# Nanobody variants against a Pseudomonadota baseplate protein

Target, a baseplate protein from Pseudomonadota (possibly one domain of it): MILKLTIDDQTYDIDVPAQMMQEARAFYAKMDSDMDRGWQMSRYWVEKPDQYQRCQIVADRILGAMHTENRNMVALMSGYILSRVEHVQEIVVDTSGDITLTEIVA

Starting binder, a nanobody (VHH): QLQLVESGGGLVQAGGSLRLSCTASGFTLLMGWFRQGPGKEREFVASIDTIGGSTNYADSVKGRFTISRDNAKNTLYLQMNSLKSEDTAVYYCAATDRFSDGDTSDPNAYDYWGKGTRVTVSS

A model of the two together, with the target as the first chain:
């Protein structure tokens, strides 16, 4: 599956193998359990992020993994978004330091 | 607590081969091997992502050691070929179940450690 990411007006297509998404099901559930307990989203404490907010959190992890050139983590985190949001077209990733500004275009 | 149990250590002649195993008691996201030789600091050997299978190797073992994983058995392997006397060490299995975008060769990336298995390479 392909996730389209836009960072600073550059577009990236992230290929996520279907086998990776299947292997990651338990890990994605663990990520949800961690976020169920509340999350500091930049300046804001969010008691229980909704699905849109969780995708913003995960998009920031994708950005971090791209900076460190960790392609496996880029694909793994992208698979979370693909598994939770049906027909996602694009993620416009915020680089200004406020992850609540990231846009999930579905 | 996640538990890691290494096995497969022993005495082997230089040029020989040995395979180490490490069984994890629960979910891991990253697993690795570190080693500590006599009078030396612990050093990174190899790592593998549990999901996706991306690997990293220390320069000193590239081409000689192969890390792999058996998903069904929750078991990590290190195939060590062309062994040298400088490979003599206690080998430690390490793991974490949390996300990290950091350096997989850094021991601080790993939260859980096994007790080690001894490898001795004779000349």
């Amino acid at each position: 599956m392909i996730l389209k990411l836009t960072i600073d007006d550059q577009t990236y297509d992230i290929d996520v193998p279907a086998q990776m998404m299947q292997e990651a099901r338990a890990f994605y559930a663990k990520m949800d359990s961690d976020m169920d307990r509340g999350w500091q989203m930049s300046r804001y404490w969010v008691e229980k992020p909704d699905q849109y907010q969780r995708c913003q959190i995960v998009a920031d992890r994708i950005l971090g993994a791209m900076h460190t050139e960790n392609r496996n983590m880029v694909a793994l985190m992208s698979g979370y978004i693909l598994s939770r949001v049906e027909h996602v077209q694009e993620i416009v990733v915020d680089t200004s330091g406020d992850i609540t500004l990231t846009e999930i275009v579905a | 607590q996640l538990q890691l149990v290494e096995s497969g250590g022993g005495l082997v002649q230089a040029g020989g081969s040995l395979r180490l195993s490490c069984t994890a008691s629960g979910f891991t996201l990253l697993m690795g091997w570190f080693r500590q030789g006599p009078g030396k600091e612990r050093e990174f050997v190899a790592s593998i992502d549990t999901i996706g299978g991306s690997t990293n190797y220390a320069d000193s073992v590239k081409g000689r050691f192969t890390i792999s994983r058996d998903n069904a058995k929750n078991t990590l392997y290190l195939q060590m070929n062309s062994l040298k006397s400088e490979d003599t060490a206690v080998y430690y299995c390490a793991a974490t179940d949390r996300f990290s975008d950091g350096d997989t060769s850094d021991p601080n990336a790993y939260d859980y450690w096994g007790k080690g298995t001894r490898v001795t390479v004779s000349s």

The site is mostly helical. Target residues Met20, Ala24, Phe27, Gly64, Ala65, Met73, Leu76 and Met77 supply nonpolar surface, while Glu23, Lys30, Arg61, Thr68, Asn72 and the loop residue Asn70 supply polar groups. Numbering is sequential along each chain and follows no antibody scheme. All structures and outcomes here are computed predictions, and none comes from an assay.

Each trial makes one replacement in the working design, the best binder so far, and is judged against it.

## The binding loops and the helical face

Trial 1 makes p.Asp97Thr in CDR3, and the predicted effect is strongly negative. Binder Asp97 only grazes target Lys30, and the threonine variant cannot be placed reliably. The carboxylate may attract the lysine or support the loop's shape, but so slight a contact does not explain the loss.

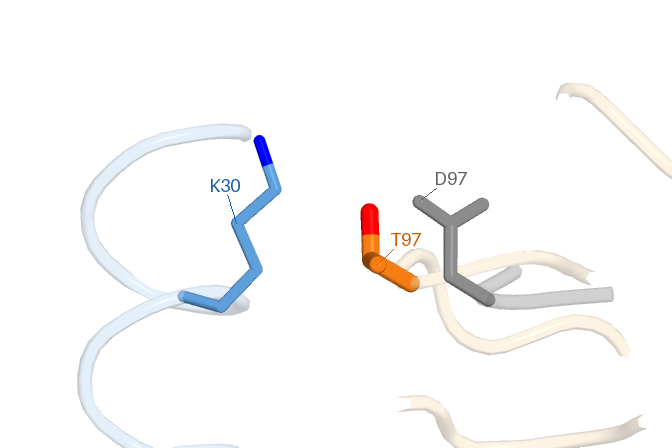
Binder p.Asp97Thr beside target Lys30, with the old side chain in gray, the new one in orange and the target in blue. These views use one predicted model apiece and draw its polar contacts as dashes; some don't hold up in repeat predictions, and the text doesn't count them.

In trial 2, the CDR2 replacement p.Ile51Leu is predicted to be neutral. Binder Ile51 rests against target Ala24 and Leu76, and its backbone hydrogen-bonds to Asn72. The variant adopts a different pose, where Leu51 meets target Arg61, Met73 and Met77 and its backbone bonds to Thr68. The tie therefore says little about leucine in the original spot, and Ile51 stays.

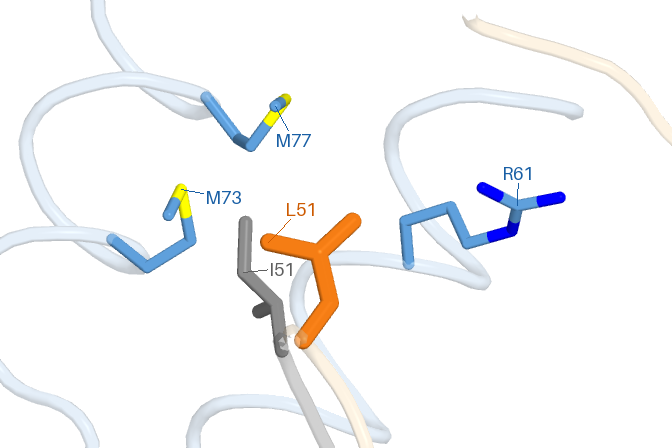
Binder p.Ile51Leu with target Arg61, Met73 and Met77, the old binder superposed on the new pose.

With p.Phe99Glu in CDR3, trial 3, the modelled interaction gets weaker. Binder Phe99 lies against target Arg61, Met73 and Met77, whereas the variant has no dependable pose. Glutamate could in principle pair with the arginine, but it is probably a poor substitute for a ring beside the methionines.

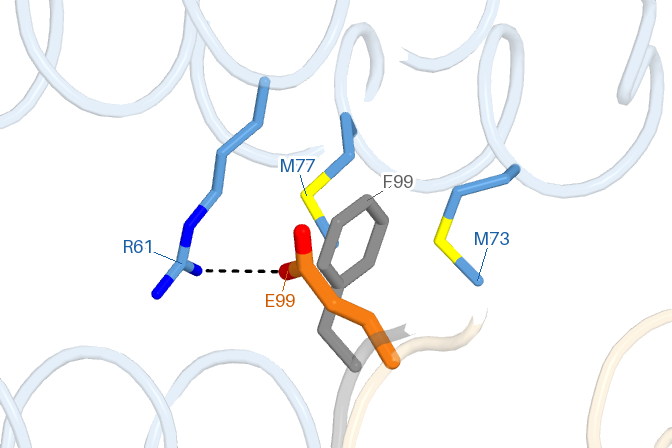
Binder p.Phe99Glu near target Arg61, Met73 and Met77.

Trial 4, p.Asp49Leu in CDR2, is expected to reduce affinity. Binder Asp49 touches target Asn72 and hydrogen-bonds to it. Leucine has a similar branched shape without the polar atoms, so losing that bond is a plausible cause, though the variant's placement is uncertain.

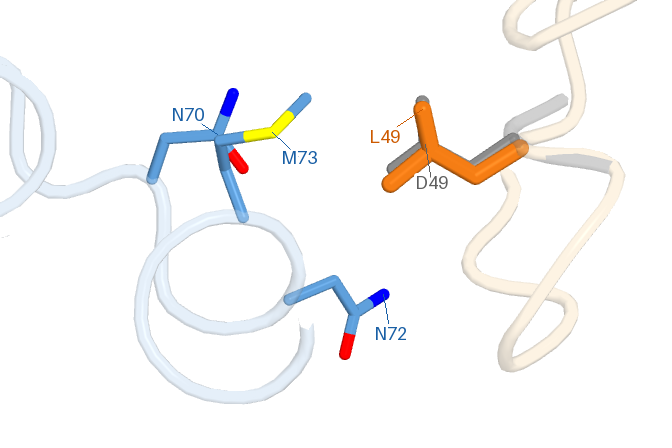
Binder p.Asp49Leu beside target Asn70, Asn72 and Met73.

Trial 5 puts p.Leu29Val in CDR1 and is predicted to be deleterious. Binder Leu29 leans on target Phe27. No trustworthy pose emerges for the variant, but valine may simply be too short to reach the ring.

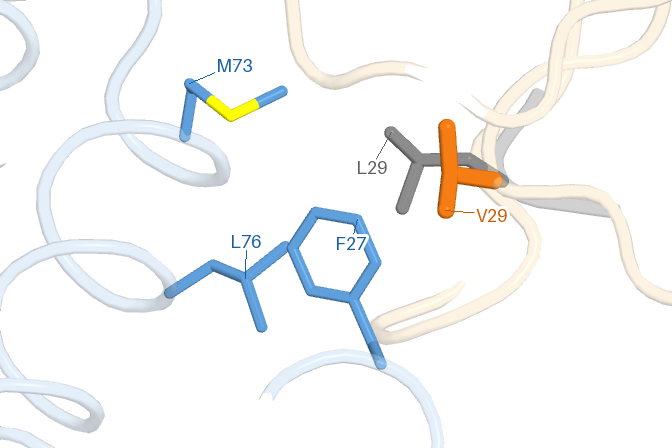
Binder p.Leu29Val with target Phe27, Met73 and Leu76.

At the same position, p.Leu29Lys makes the modelled interaction much weaker in trial 6. Again the pose is unresolved. Lysine has the length to reach target Phe27 but brings a charge to a nonpolar patch. Together with valine, it suggests that both reach and hydrophobicity matter, and Leu29 is kept.

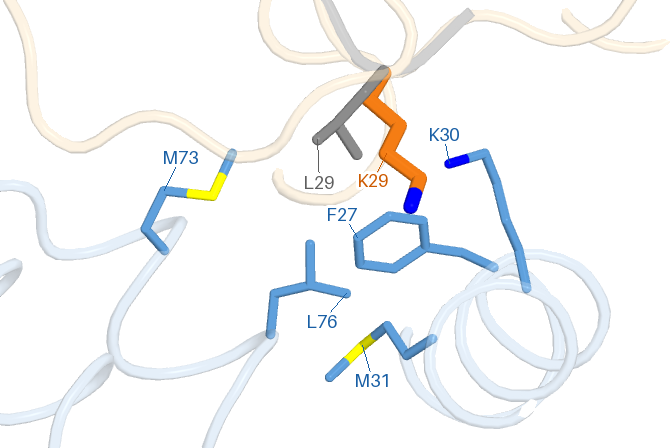
Binder p.Leu29Lys overlaid on the earlier pose, with target Phe27, Lys30, Met31, Met73 and Leu76.

For trial 7, p.Ile51Val, the predicted effect is negative. Valine keeps isoleucine's branching but is one carbon smaller, which may loosen the fit against target Ala24 and Leu76. The variant's own contacts cannot be read with confidence.

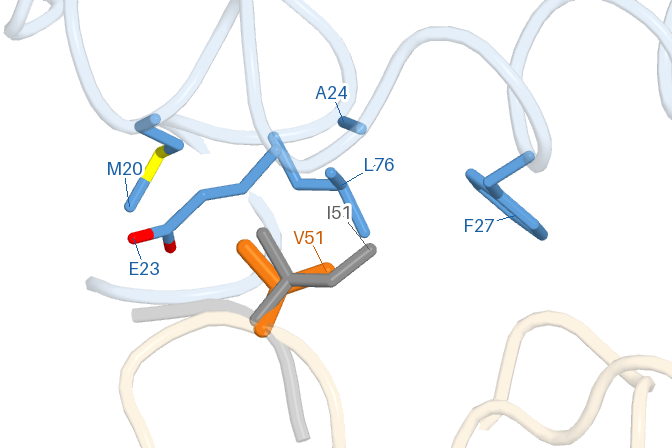
Binder p.Ile51Val among target Met20, Glu23, Ala24, Phe27 and Leu76.

Trial 8 introduces p.Asp101Tyr in CDR3, which is expected to reduce affinity. Binder Asp101 sits against target Gly64 and Ala65, with its backbone bonded to Thr68. A bulky ring may suit this close approach to the helix less well, although there is no reliable pose to show it.

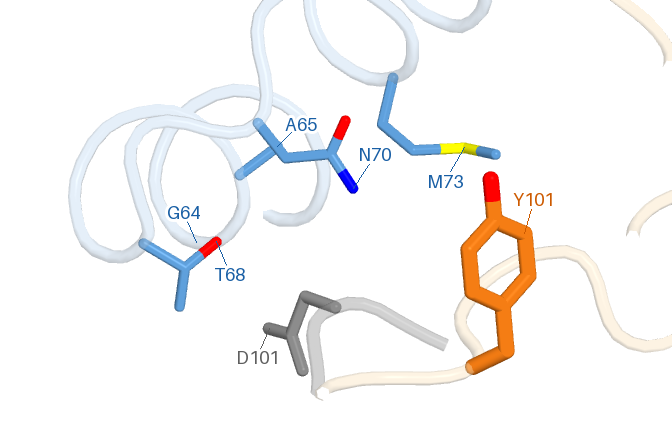
Binder p.Asp101Tyr overlaid on the earlier pose, with target Gly64, Ala65, Thr68, Asn70 and Met73.

## CDR3 and the surface around target Met73

In trial 9, p.Phe99Tyr makes the modelled interaction much stronger. The ring keeps its contacts with target Arg61, Met73 and Met77 and adds a hydrogen bond to the Arg61 backbone. Since the residues differ only by a hydroxyl, the gain likely comes from adding that bond while preserving the packing. Tyr99 enters the working design.

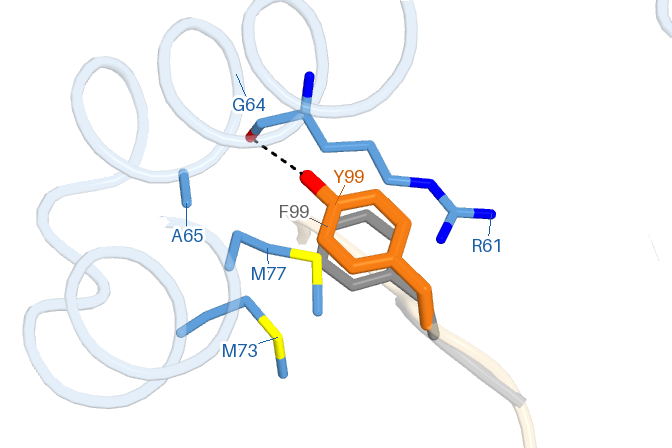
Binder p.Phe99Tyr with target Arg61, Gly64, Ala65, Met73 and Met77.

Trial 10, p.Ser100Tyr, is predicted to be beneficial. Binder Ser100 only brushes target Asn70 and Met73, while tyrosine hydrogen-bonds to the former and lies against the latter. The backbone of binder Gly102 also gains a bond to Asn70, though binder Asp101 loses its contact with target Gly64 and its backbone bond to Thr68. The gains appear to outweigh the losses, and Tyr100 is carried forward.

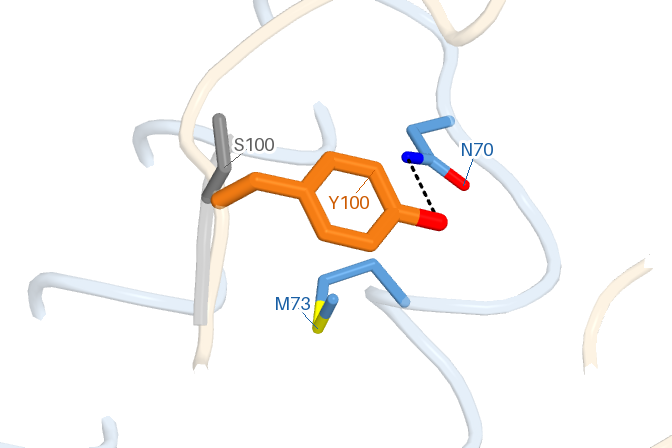
Binder p.Ser100Tyr beside target Asn70 and Met73.

The predicted effect of p.Tyr99Gln, trial 11, is strongly negative. Glutamine still touches target Arg61 and Met73 but loses Met77 and the bond to the Arg61 backbone. Binder Tyr100 and Gly102 also lose their bonds to target Asn70. As with glutamate, a flexible polar chain seems unable to stand in for the ring, which may also steady its neighbours.

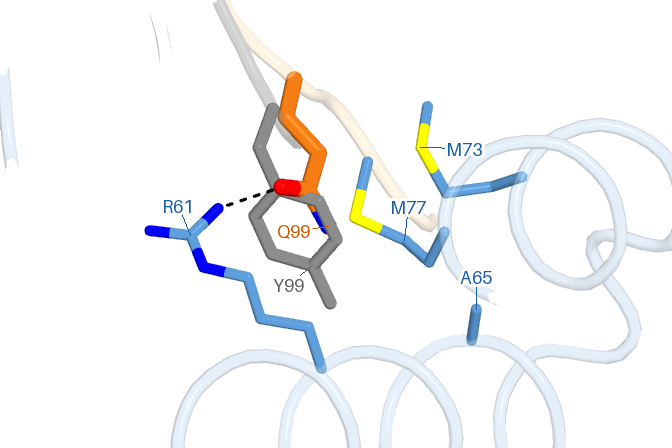
Binder p.Tyr99Gln with target Arg61, Ala65, Met73 and Met77.

Trial 12 tests p.Gly102Leu, which is expected to reduce affinity sharply. The glycine backbone bonds to target Asn70, whereas leucine makes no lasting contact. Binder Tyr99 now touches target Phe27 but loses its bond to Arg61, and binder Tyr100 loses its bond to Asn70. Glycine probably permits a loop shape that leucine disturbs.

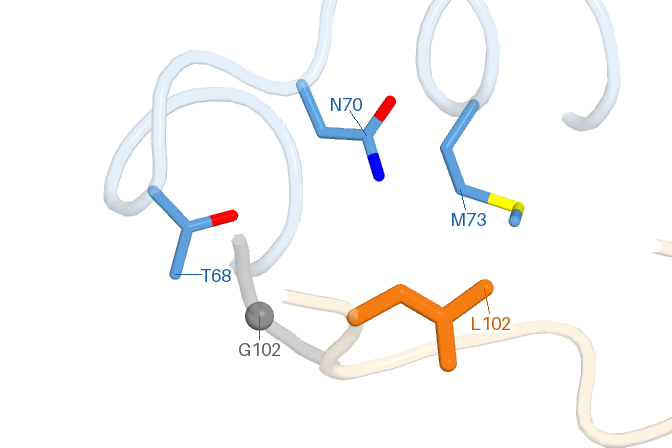
Binder p.Gly102Leu near target Thr68, Asn70 and Met73.

## The target's asparagines and the surrounding helices

In trial 13, p.Asp49Tyr is expected to enhance affinity. Where aspartate bonds to target Asn72, tyrosine bonds to Asn70 and spreads across Asn70, Asn72 and Met73. The backbone of binder Ser54 gains a bond to Asn72, and binder Asp101 gains contact with target Ala65 and a bond to its backbone. Meanwhile, binder Tyr100 and Gly102 give up their bonds to Asn70, and Tyr100 leaves Met73. Broader packing that retains a polar anchor may explain the net gain. Tyr49 joins the working design.

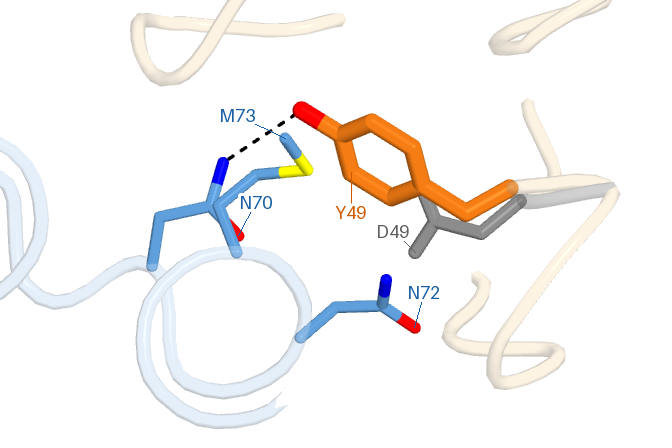
Binder p.Asp49Tyr with target Asn70, Asn72 and Met73.

Trial 14, p.Phe27Tyr in the binder's CDR1, is predicted to be deleterious. Either ring rests against the target's own Phe27, so the contacts do not explain the difference. Unlike at position 99, the added hydroxyl finds no bonding partner on the target, and it may shed water without compensation.

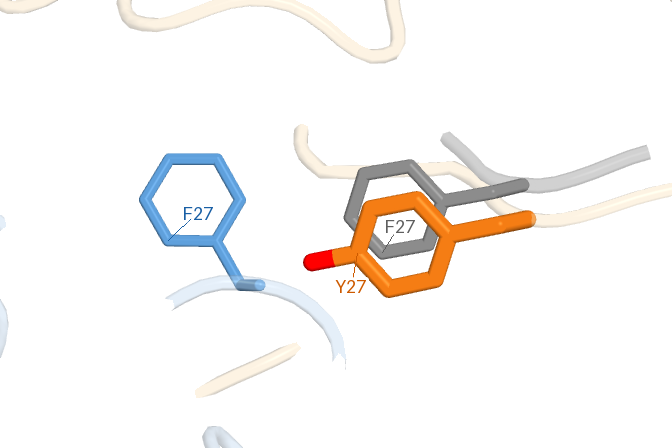
Binder p.Phe27Tyr beside target Phe27.

The modelled interaction gets weaker with p.Ile51Tyr in trial 15. Tyrosine keeps isoleucine's contacts and adds target Glu23 and Phe27. Binder Phe27 and the backbone of binder Asp97 also engage target Lys30, while binder Tyr49 loses its packing against target Asn70. More contact need not mean a better fit: the larger ring may nudge CDR2 out of its preferred seat.

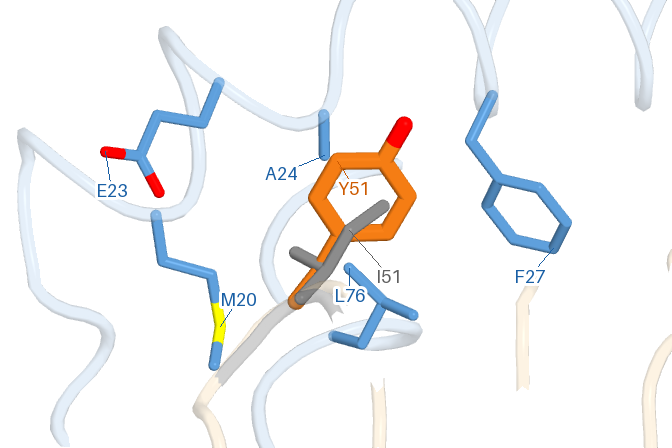
Binder p.Ile51Tyr among target Met20, Glu23, Ala24, Phe27 and Leu76.

Trial 16 makes p.Tyr49Val, with a strongly negative predicted effect. Valine only skims target Asn72, giving up tyrosine's broad contact and its bond to Asn70. Binder Ser54 loses its bond to Asn72, and binder Asp101 its bonds to target Ala65 and Asn70. Like the earlier leucine, this suggests that a purely aliphatic side chain is ill suited to the asparagines.

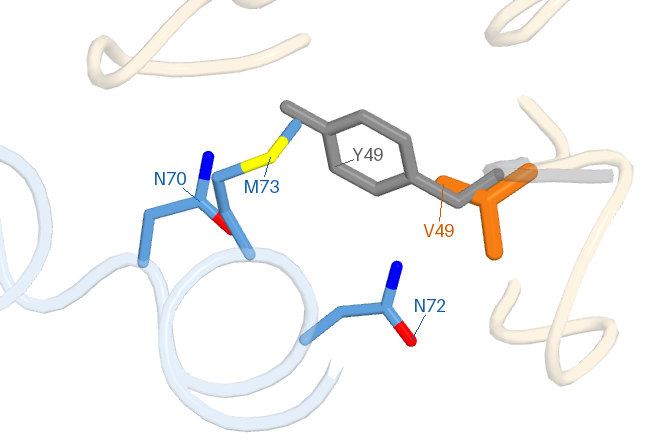
Binder p.Tyr49Val near target Asn70, Asn72 and Met73.

Trial 17 repeats p.Asp101Tyr in the current working design, where it is again predicted to be deleterious. Both residues touch target Ala65, Asn70 and Met73 and bond through their backbone to Thr68 and Asn70. Tyrosine adds target Gly64 but lacks aspartate's bond to the Ala65 backbone, and binder Tyr49 loses its packing against Asn70. A compact polar side chain appears to fit better.

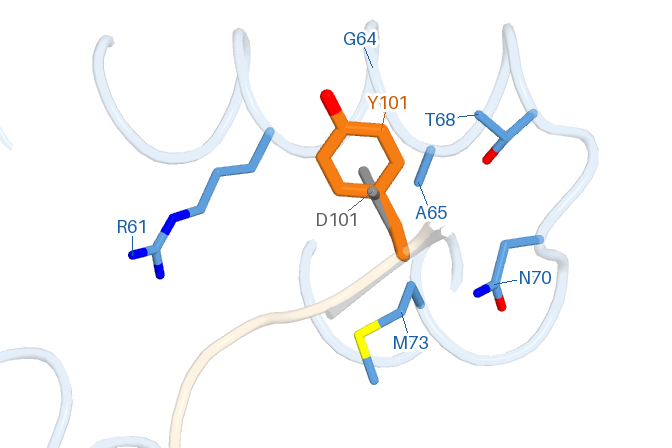
Binder p.Asp101Tyr with target Arg61, Gly64, Ala65, Thr68, Asn70 and Met73.

In trial 18, p.Ile51Gly is expected to reduce affinity greatly. Glycine removes the side chain that meets target Ala24 and Leu76, and the variant has no well-defined pose. Lost packing and a floppier CDR2 are both plausible causes.

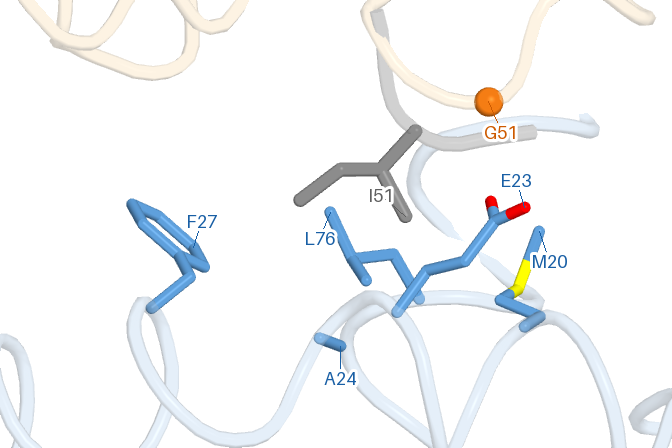
Binder p.Ile51Gly overlaid on the earlier pose, with target Met20, Glu23, Ala24, Phe27 and Leu76.

## The whole interface

The best design of the series is that of trial 13, carrying p.Asp49Tyr, p.Phe99Tyr and p.Ser100Tyr. Its modelled interaction is much stronger than the starting binder's, and its interface is predicted with confidence.

Its sequence: QLQLVESGGGLVQAGGSLRLSCTASGFTLLMGWFRQGPGKEREFVASIYTIGGSTNYADSVKGRFTISRDNAKNTLYLQMNSLKSEDTAVYYCAATDRYYDGDTSDPNAYDYWGKGTRVTVSS

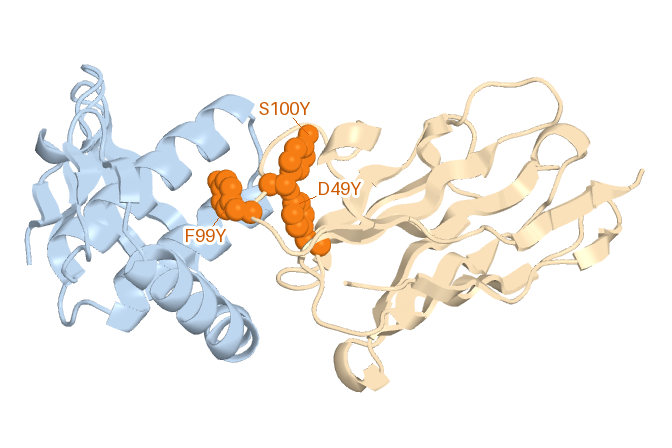
The final complex, with the target in pale blue, the binder in pale orange and the side chains that differ from the start as orange spheres.

The predictions favor tyrosine at binder positions 99 and 49, where packing comes with a hydrogen bond. Tyr99 covers target Arg61, Met73 and Met77 and bonds to the Arg61 backbone, while Tyr49 covers Asn70, Asn72 and Met73 and bonds to Asn70. Tyr100 helps when introduced, but it later loses those contacts, and its remaining contribution is untested.

On the nonpolar patch, the models favor binder Phe27 and Leu29 against target Phe27, and a medium-sized aliphatic residue, Ile51, against target Ala24 and Leu76. The backbones of binder Ile51 and Ser54 hold target Asn72, and the compact binder Asp101 bonds to target Ala65, Thr68 and Asn70. Binder Asp97 and Gly102 are also preferred to the single alternative tried at each.

The predictions disfavor shortening 29 or 51, placing lysine at 29, removing the ring at 99, making 49 aliphatic, and putting tyrosine at 27, 51 or 101.